The target was a polyketide cyclase/dehydrase and lipid transport superfamily protein from Actinidia rufa.

Target sequence: MAEATPVRWTGTVTAKVESFSRAQVWPYLEDFGGLYKIDPLADISYALEGVYGQPGLIRFCAASTTTETGETKILWFHEKLLAMDPTTYSYNYEVLENNVGFTYCKSSFKVVPIDGDEALGSQIEWTYVSDPFEGKTPDHFVRLFQHQSPSHGKEY

Starting antibody Fv, numbered sequentially along each chain: VH: EVQLVESGGGLVQPGGSLRLSCVASGFTFSIHEMNWVRQAPGKGLEWLSYISSEEYIIYYADSVKGRFTISRDNAKNSMYLQMNSLRAEDTAVYYCVRDKDYLIDDDDDDDGESWGQGTLVTVSS VL: DIVMTQSPLSLPVTPGEPASISCRSSQSLQRNRIILFDWYLQKPGQSPQLLIYLASNRDSGVPDRFSGSGSGTDFTLKISRVEAEDVGVYYCMQRFPRSTFGQGTRLEIK

The predicted pose of the binder on its target:
């Protein structure tokens, strides 16, 4: 049976954490279930299954939004930790069940110095590889997940 | 129209086994979280088990953990409950339940919570 | 597991008058902006139906005489004017992660 390789969207979104070293930022990302502590758009995040810090750990993440009619909608994800490397301040995960429409999505977070200079602070790089959403473009996908951006996503 | 049809209920002796089935139609079964809930005659509702759409997450109530196994076959639009070591207190109507989907997109799909009509299990010697 | 305690367990009501049902959870159900709490109605001879979700949102087709309120551990379902079709057993339920139901409140017409 021939394998069909889908066209994948890839990209990187960054957010600056000025005046904080990578060692100061990393513990917030290392806590896989504690995403709500660093992501202002996350309402819920917690570990569901697995062992803290080890591959196979699954987290639940959710955010609420309000429709034009005042109805509350919940975006949610189950995400599985694939690998974590404290020496490079990075981890990889994949999206499992979700109600947003993801089918294949693997992502990573990495903490790097701003412009290579730890004195300026750190930045969090979110990198993704995802199947396209039907009828959408990569720009639409990036805007959907700009949770690390200083811009206010709900305004759009 | 969303439909959930349970089957496999019946009379069984204590210590016996029974397998319940739930066949779904009218929606995309493979993306929905599913549950089993039971109601003993004249009693309240008791949640029993949850299964995520791709089976990564499965939960059981303490009352059935170790005796009951939830499963699904998304190709057949079906969910199952294997019930072993049955007891008199397992006598109940068993409901197949599709969770409400809080999804923001896809205005064409029904996102409401749906319950089947239930199937009766009687555990009696 | 989170214990859900309803009161009253039996609620006789005169048609046209208001009714109120309380539910208390053993732990907070508040998760920032999200409250993992629902109300259900089971009419005689029927399967249960979702009535209110996330504490205060009416499900599709639910009349506006039903309203839900509360946060933390204390929740209330109100019916502004009870009608004959409202007869049944009302259940509160928490959704996380192992759902649990309250004992039920039987609403009857006096």
């Amino acid at each position: 049976m021939a394998e069909a390789t889908p066209v994948r969207w890839t990209g990187t979104v960054t957010a600056k954490v000025e005046s904080f070293s990578r060692a100061q930022v990393w513990p917030y990302l290392e806590d896989f279930g504690g995403l709500y502590k660093i992501d202002p758009l996350a309402d819920i995040s917690y570990a569901l299954e697995g062992v803290y810090g080890q591959p196979g750990l699954i987290r639940f993440c959710a955010a609420s939004t309000t429709t034009e009619t005042g109805e509350t909608k919940i975006l949610w994800f189950h995400e599985k930790l694939l690998a974590m490397d404290p020496t490079t301040y990075s981890y990889n995960y994949e999206v499992l069940e979700n109600n947003v429409g993801f089918t294949y999505c693997k992502s990573s977070f990495k903490v790097v110095p701003i412009d290579g200079d730890e004195a300026l602070g750190s930045q969090i790089e979110w990198t993704y590889v995802s199947d396209p959403f039907e009828g959408k473009t990569p720009d639409h996908f990036v805007r959907l997940f700009q949770h690390q951006s200083p811009s206010h996503g709900k305004e759009y | 129209e969303v439909q959930l049809v349970e089957s496999g209920g019946g009379l069984v002796q204590p210590g016996g086994s029974l397998r319940l089935s739930c066949v779904a139609s009218g929606f995309t079964f493979s993306i929905h979280e599913m549950n089993w809930v039971r109601q003993a005659p004249g009693k309240g509702l008791e949640w029993l088990s949850y299964i995520s759409s791709e089976e990564y997450i499965i939960y059981y109530a303490d009352s059935v953990k170790g005796r009951f196994t939830i499963s699904r076959d998304n190709a057949k639009n079906s969910m199952y409950l294997q019930m072993n070591s049955l007891r008199a207190e397992d006598t109940a109507v068993y409901y197949c339940v599709r969770d409400k989907d809080y999804l923001i997109d896809d205005d064409d799909d029904d996102d409401g919570e749906s319950w089947g009509q239930g199937t009766l299990v009687t555990v009696s010697s | 597991d989170i214990v859900m305690t309803q009161s009253p367990l039996s609620l006789p009501v005169t048609p046209g008058e208001p009714a109120s049902i309380s539910c208390r959870s053993s732990q907070s159900l508040q998760r920032n902006r999200i409250i993992l709490f629902d109300w259900y109605l089971q009419k005689p001879g029927q399967s249960p139906q979702l009535l209110i979700y996330l504490a205060s949102n009416r499900d599709s087709g639910v009349p506006d005489r039903f309203s839900g309120s509360g946060s933390g551990t204390d929740f209330t379902l109100k019916i502004s004017r009870v009608e004959a079709e409202d007869v049944g057993v009302y259940y509160c339920m928490q959704r996380f992660p192992r759902s649990t139901f309250g004992q039920g409140t039987r609403l009857e017409i006096k």

Every structure and outcome here came from computational prediction, and none was measured in an assay.

The first trial made light-chain R33L+I34F in CDR-L1 of the starting design, the initial baseline. R33 had formed a salt bridge with target D43 and a hydrogen bond to S64, while I34 lay against target D43, I44, S64 and I74. Predicted affinity fell sharply, and the pair was dropped. The variant could not be placed reliably on the target. Losing the salt bridge or crowding the site with a ring could have been responsible, but the trial could not separate the two.

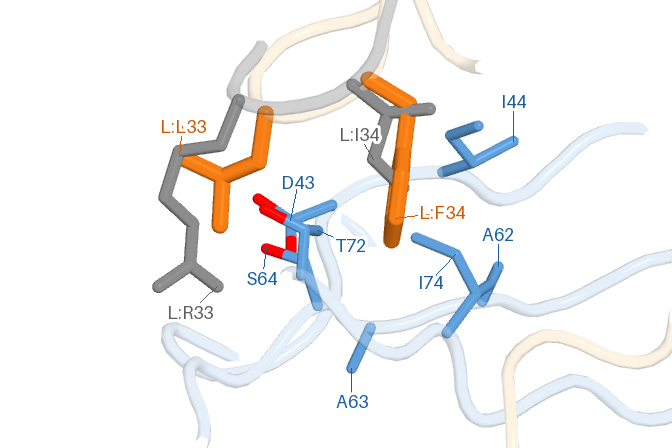
Light-chain R33L+I34F is laid onto the earlier pose near target D43, I44, S64 and I74, with old side chains gray, new ones orange and target residues blue. Here and below, any dashes link polar atoms that lie close in one sampled model; the text counts only contacts that most of the models share.

Trial 2 tested light-chain R31Q, where the arginine had touched target I44. Predicted affinity rose, and the variant became the baseline. Q31 kept that contact, reached target Y36 and hydrogen-bonded to the backbone of S45. Light-chain N32 gained a bond to the target's Y36 backbone and now bonded to D43 backbone to backbone, while heavy-chain Y59 gained a bond to the backbone of target L48. The shorter, neutral amide probably let the loop settle closer to exposed backbone groups.

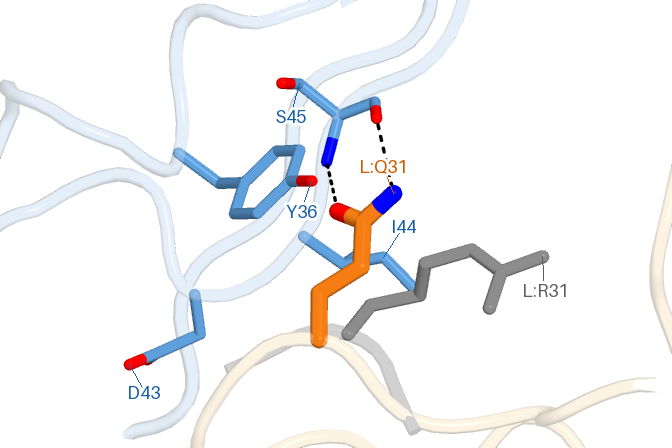
Light-chain R31Q is shown beside target Y36, D43, I44 and S45, with the old binder laid onto the new pose.

Light-chain L36I, in trial 3, altered a leucine resting against target I44 and Y46. Predicted affinity held about steady, so L36 stayed. The isoleucine touched I44 but no longer Y46, which suggested that this particular contact with Y46 contributed little.

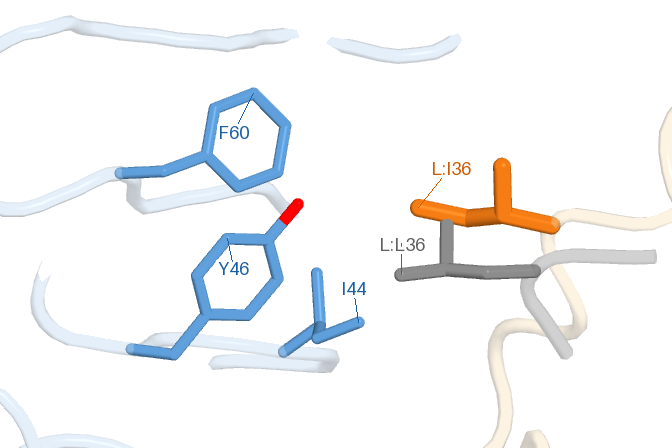
Light-chain L36I is shown with target I44, Y46 and F60.

Trial 4 made light-chain R33F, replacing the arginine that lay against target D43 and formed a salt bridge with it. The result was a steep fall in predicted affinity, and the edit was discarded. No dependable binding position emerged. Phenylalanine has neither a charge nor a side-chain hydrogen-bond donor, so it was probably a poor neighbor for a carboxylate. The leucine in the first trial had the same shortcoming.

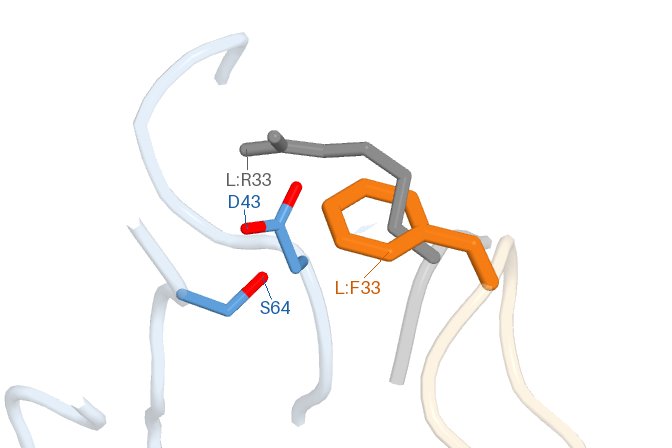
Light-chain R33F is shown near target D43 and S64.

Trial 5 combined heavy-chain Y56K with light-chain Q31Y. In CDR-H2, Y56 had leaned on target L96 and E97 and bonded to E97 through its own backbone. Q31 had touched target Y36 and I44 and bonded to the S45 backbone. Predicted affinity fell a long way, and neither edit was kept. The modelled complex was too uncertain to read contacts from. Losing either the ring at 56 or the compact amide at 31 might have been to blame.

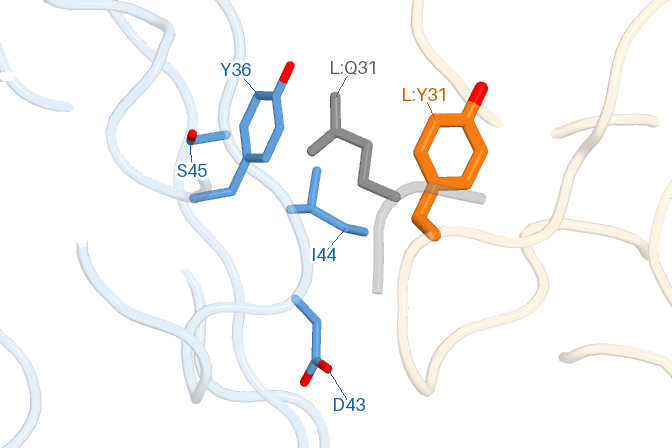
Light-chain Q31Y is shown with target Y36, D43, I44 and S45.

In trial 6, light-chain R33H again replaced the salt-bridge partner of target D43. There was no appreciable change in predicted affinity, and the baseline kept its arginine. H33 lay against D43 and hydrogen-bonded to both it and target S64, while light-chain N32 traded its bond to the target's Y36 backbone for another to that of D43. Hydrogen bonding could apparently stand in for the salt bridge. Since histidine is also a ring, phenylalanine's problem had more likely been its lack of polarity.

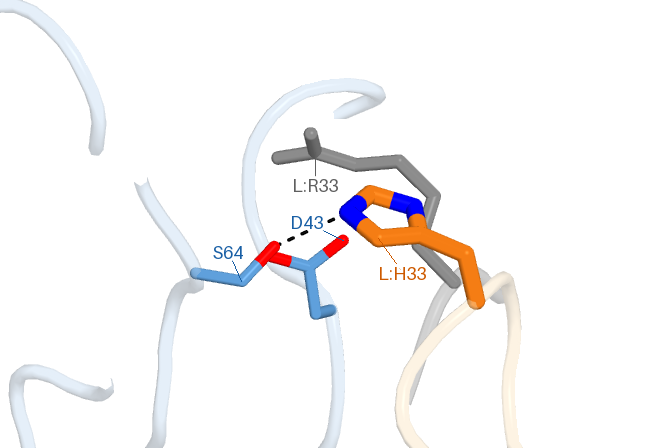
Light-chain R33H is shown beside target D43 and S64.

Trial 7, light-chain R33G, removed the side chain facing target D43 altogether. Predicted affinity fell, though less than with phenylalanine, and the edit was set aside. G33 only grazed D43, and heavy-chain L103 lost contact with target N99. A plausible reading was that leaving the carboxylate without a partner cost something, while covering it with a nonpolar group cost more.

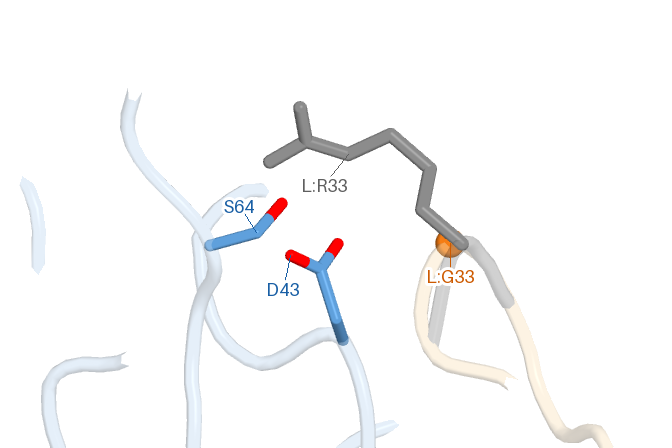
Light-chain R33G is shown with target D43 and S64.

Heavy-chain I57L followed in trial 8, changing a CDR-H2 residue nestled against target L48, I58 and H78. Predicted affinity fell heavily, so I57 remained. The variant had no trustworthy pose to explain the loss. Leucine matches isoleucine in size but branches one carbon farther from the backbone, so this site may have depended on shape as well as hydrophobicity.

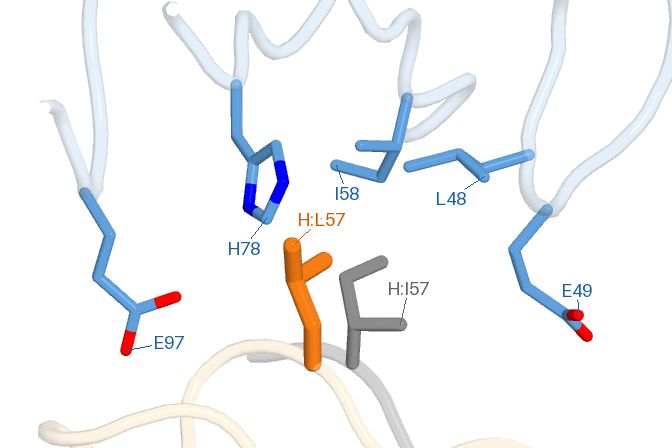
Heavy-chain I57L is shown among target L48, E49, I58, H78 and E97.

Trial 9 paired heavy-chain L103N with light-chain N32K. L103, in CDR-H3, had touched target L75 and N99. N32 had sat against target D43 and bonded to the backbones of Y36 and D43. Predicted affinity rose, and both edits entered the baseline. N103 kept the leucine's contacts and added a hydrogen bond to the target's N99 backbone. K32 retained the backbone-to-backbone bond with D43 and bonded to the backbones of target Y36, D39 and A42, as might be expected of an ammonium group reaching several carbonyl oxygens.

Elsewhere on the heavy chain, Y102 gained a backbone-to-backbone bond with target I74, D105 a salt bridge with target K73, and D106 a backbone bond to target E71. Both edits plausibly helped by supplying donors to target backbone, but neither was tested alone.

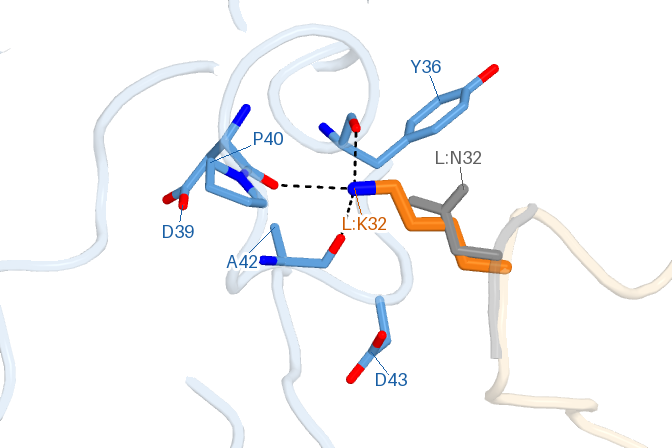
Light-chain N32K is shown with target Y36, D39, P40, A42 and D43.

Trial 10 introduced heavy-chain Y56W, where the tyrosine rested on target L96 and E97 and made a backbone bond to E97. A large fall in predicted affinity ruled the edit out. Tryptophan preserved all those interactions, and the only loss was the bond from heavy-chain D106 to target E71. The contacts did not explain so large an effect, although the bigger ring may have fitted less comfortably.

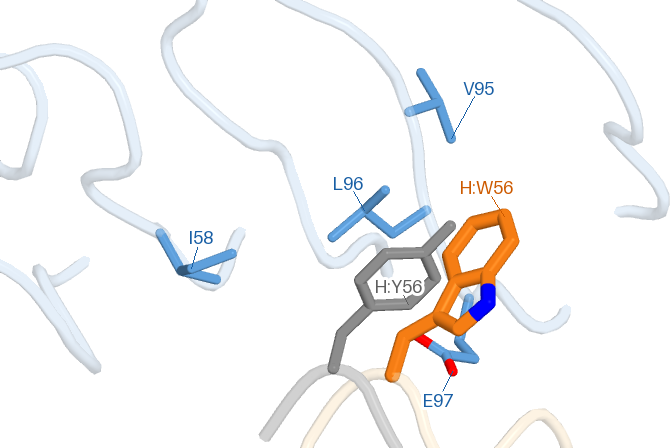
Heavy-chain Y56W is shown near target I58, V95, L96 and E97.

For trial 11, heavy-chain E33N shortened and neutralized a CDR-H1 residue lying against target W76. Predicted affinity was essentially unchanged, and E33 was retained. The asparagine only brushed W76, and the bond between heavy-chain D106 and target E71 disappeared again. Neither interaction seemed important, which also made that bond an unlikely explanation for the previous result.

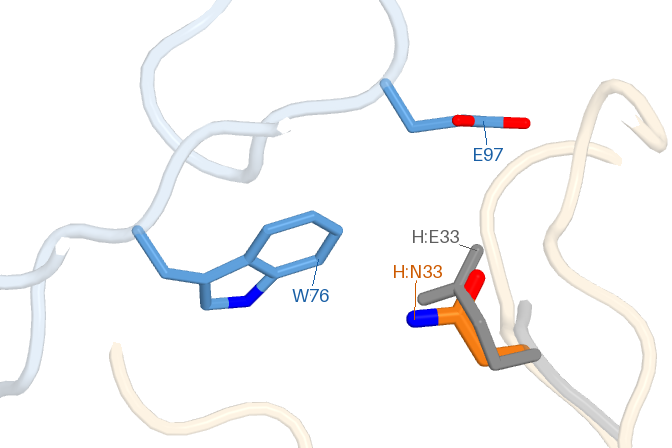
Heavy-chain E33N is shown with target W76 and E97.

Trial 12 reversed a charge with heavy-chain E54R. The glutamate had touched target E97 and bonded to it through its own backbone. Predicted affinity rose, making this variant the baseline. R54 kept both interactions, and heavy-chain N103 gained a hydrogen bond to target K73. Heavy-chain D105 no longer sat close to the like charge of target E71, while the bond from D106 to E71 and the backbone-to-backbone bond from light-chain K32 to target D43 were lost. Exchanging a negative charge for a positive one beside E97 probably improved the electrostatics, although no salt bridge to it appeared.

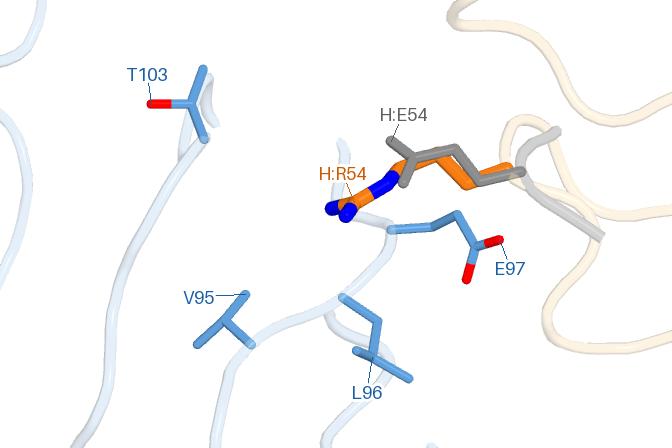
Heavy-chain E54R is shown beside target V95, L96, E97 and T103.

Trial 13 joined heavy-chain Y56D with light-chain I34Y. Y56 had contacted target L96 and E97, and I34 had been surrounded by target D43, I44, A62, S64 and I74. Predicted affinity fell markedly, and the baseline stood. D56 still touched L96 and bonded to the E97 backbone, but put a negative charge near that glutamate. Y34 hydrogen-bonded to S64 but lost A62 and I74.

Heavy-chain S52 and E55 also lost their bonds to target E97 as S53 took up bonding to it, and heavy-chain I57 shifted from target L48 to L96. Charge repulsion and poorer nonpolar packing were both plausible causes, and their shares could not be separated.

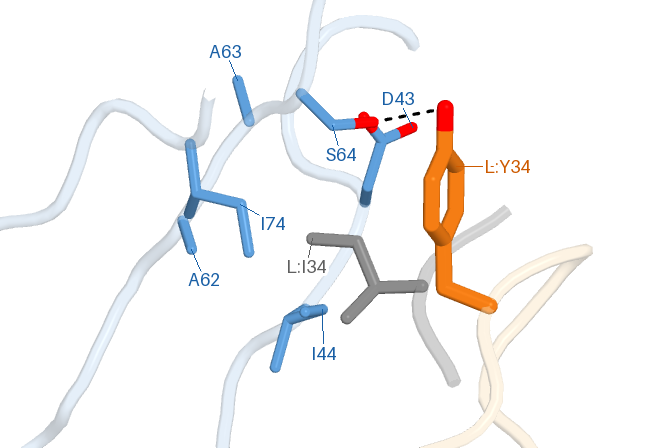
Light-chain I34Y is shown with target D43, I44, A62, S64 and I74.

Trial 14 made heavy-chain S52Y, replacing a serine that touched and hydrogen-bonded to target E97. Predicted affinity fell far below the baseline, and the serine stayed. Y52 lay against target W76 and E97 and bonded to the N98 backbone, but the serine's bond to E97 was gone, as were those from the backbones of heavy-chain R54, E55 and Y56. The bulky ring probably displaced the loop from the carboxylate, breaking a network that its new contacts could not replace.

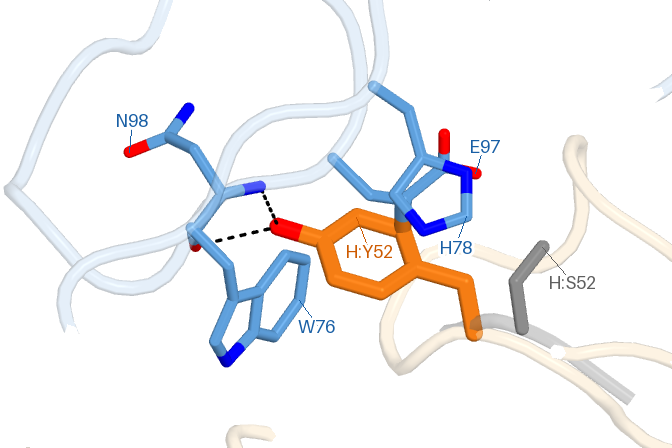
Heavy-chain S52Y is shown among target W76, H78, E97 and N98.

The best design was the baseline from trial 12, carrying light-chain R31Q+N32K and heavy-chain E54R+L103N. Its predicted affinity was far above that of the start, and its interface was modelled with confidence.

Final design: VH: EVQLVESGGGLVQPGGSLRLSCVASGFTFSIHEMNWVRQAPGKGLEWLSYISSREYIIYYADSVKGRFTISRDNAKNSMYLQMNSLRAEDTAVYYCVRDKDYNIDDDDDDDGESWGQGTLVTVSS VL: DIVMTQSPLSLPVTPGEPASISCRSSQSLQQKRIILFDWYLQKPGQSPQLLIYLASNRDSGVPDRFSGSGSGTDFTLKISRVEAEDVGVYYCMQRFPRSTFGQGTRLEIK

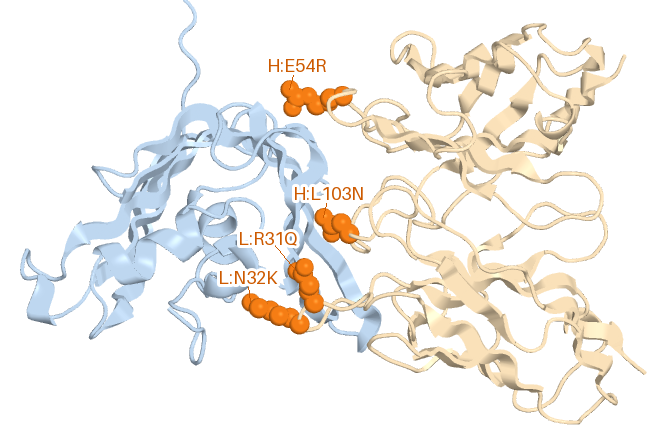
The whole final complex is shown with the target pale blue, the binder pale orange and side chains that differ from the start as orange spheres.

Overall, the predictions favored a binder that supplied hydrogen-bond donors to two acidic target residues and to exposed backbone. Around target E97, they preferred a small serine at heavy-chain 52, arginine over glutamate at 54, and an undisturbed set of backbone bonds from 54 to 56. Beside these, tyrosine at heavy-chain 56 suited target L96, and isoleucine at 57 suited target L48, I58 and H78.

Around target D43, they favored arginine or histidine at light-chain 33 and glutamine at 31 for the S45 backbone. Lysine at light-chain 32 and asparagine at heavy-chain 103, both bonding to target backbone, were favored as a pair. Isoleucine remained the choice at light-chain 34, though aromatic replacements were tried only alongside other edits. Light-chain 36 and heavy-chain 33 each tolerated a modest change without gain.

The predictions argued against a nonpolar or missing side chain at light-chain 33, bulk at heavy-chain 52 and, less certainly, negative charge beside target E97. They also warned against assuming that similar residues were interchangeable, since heavy-chain Y56W and I57L each cost a great deal of predicted affinity.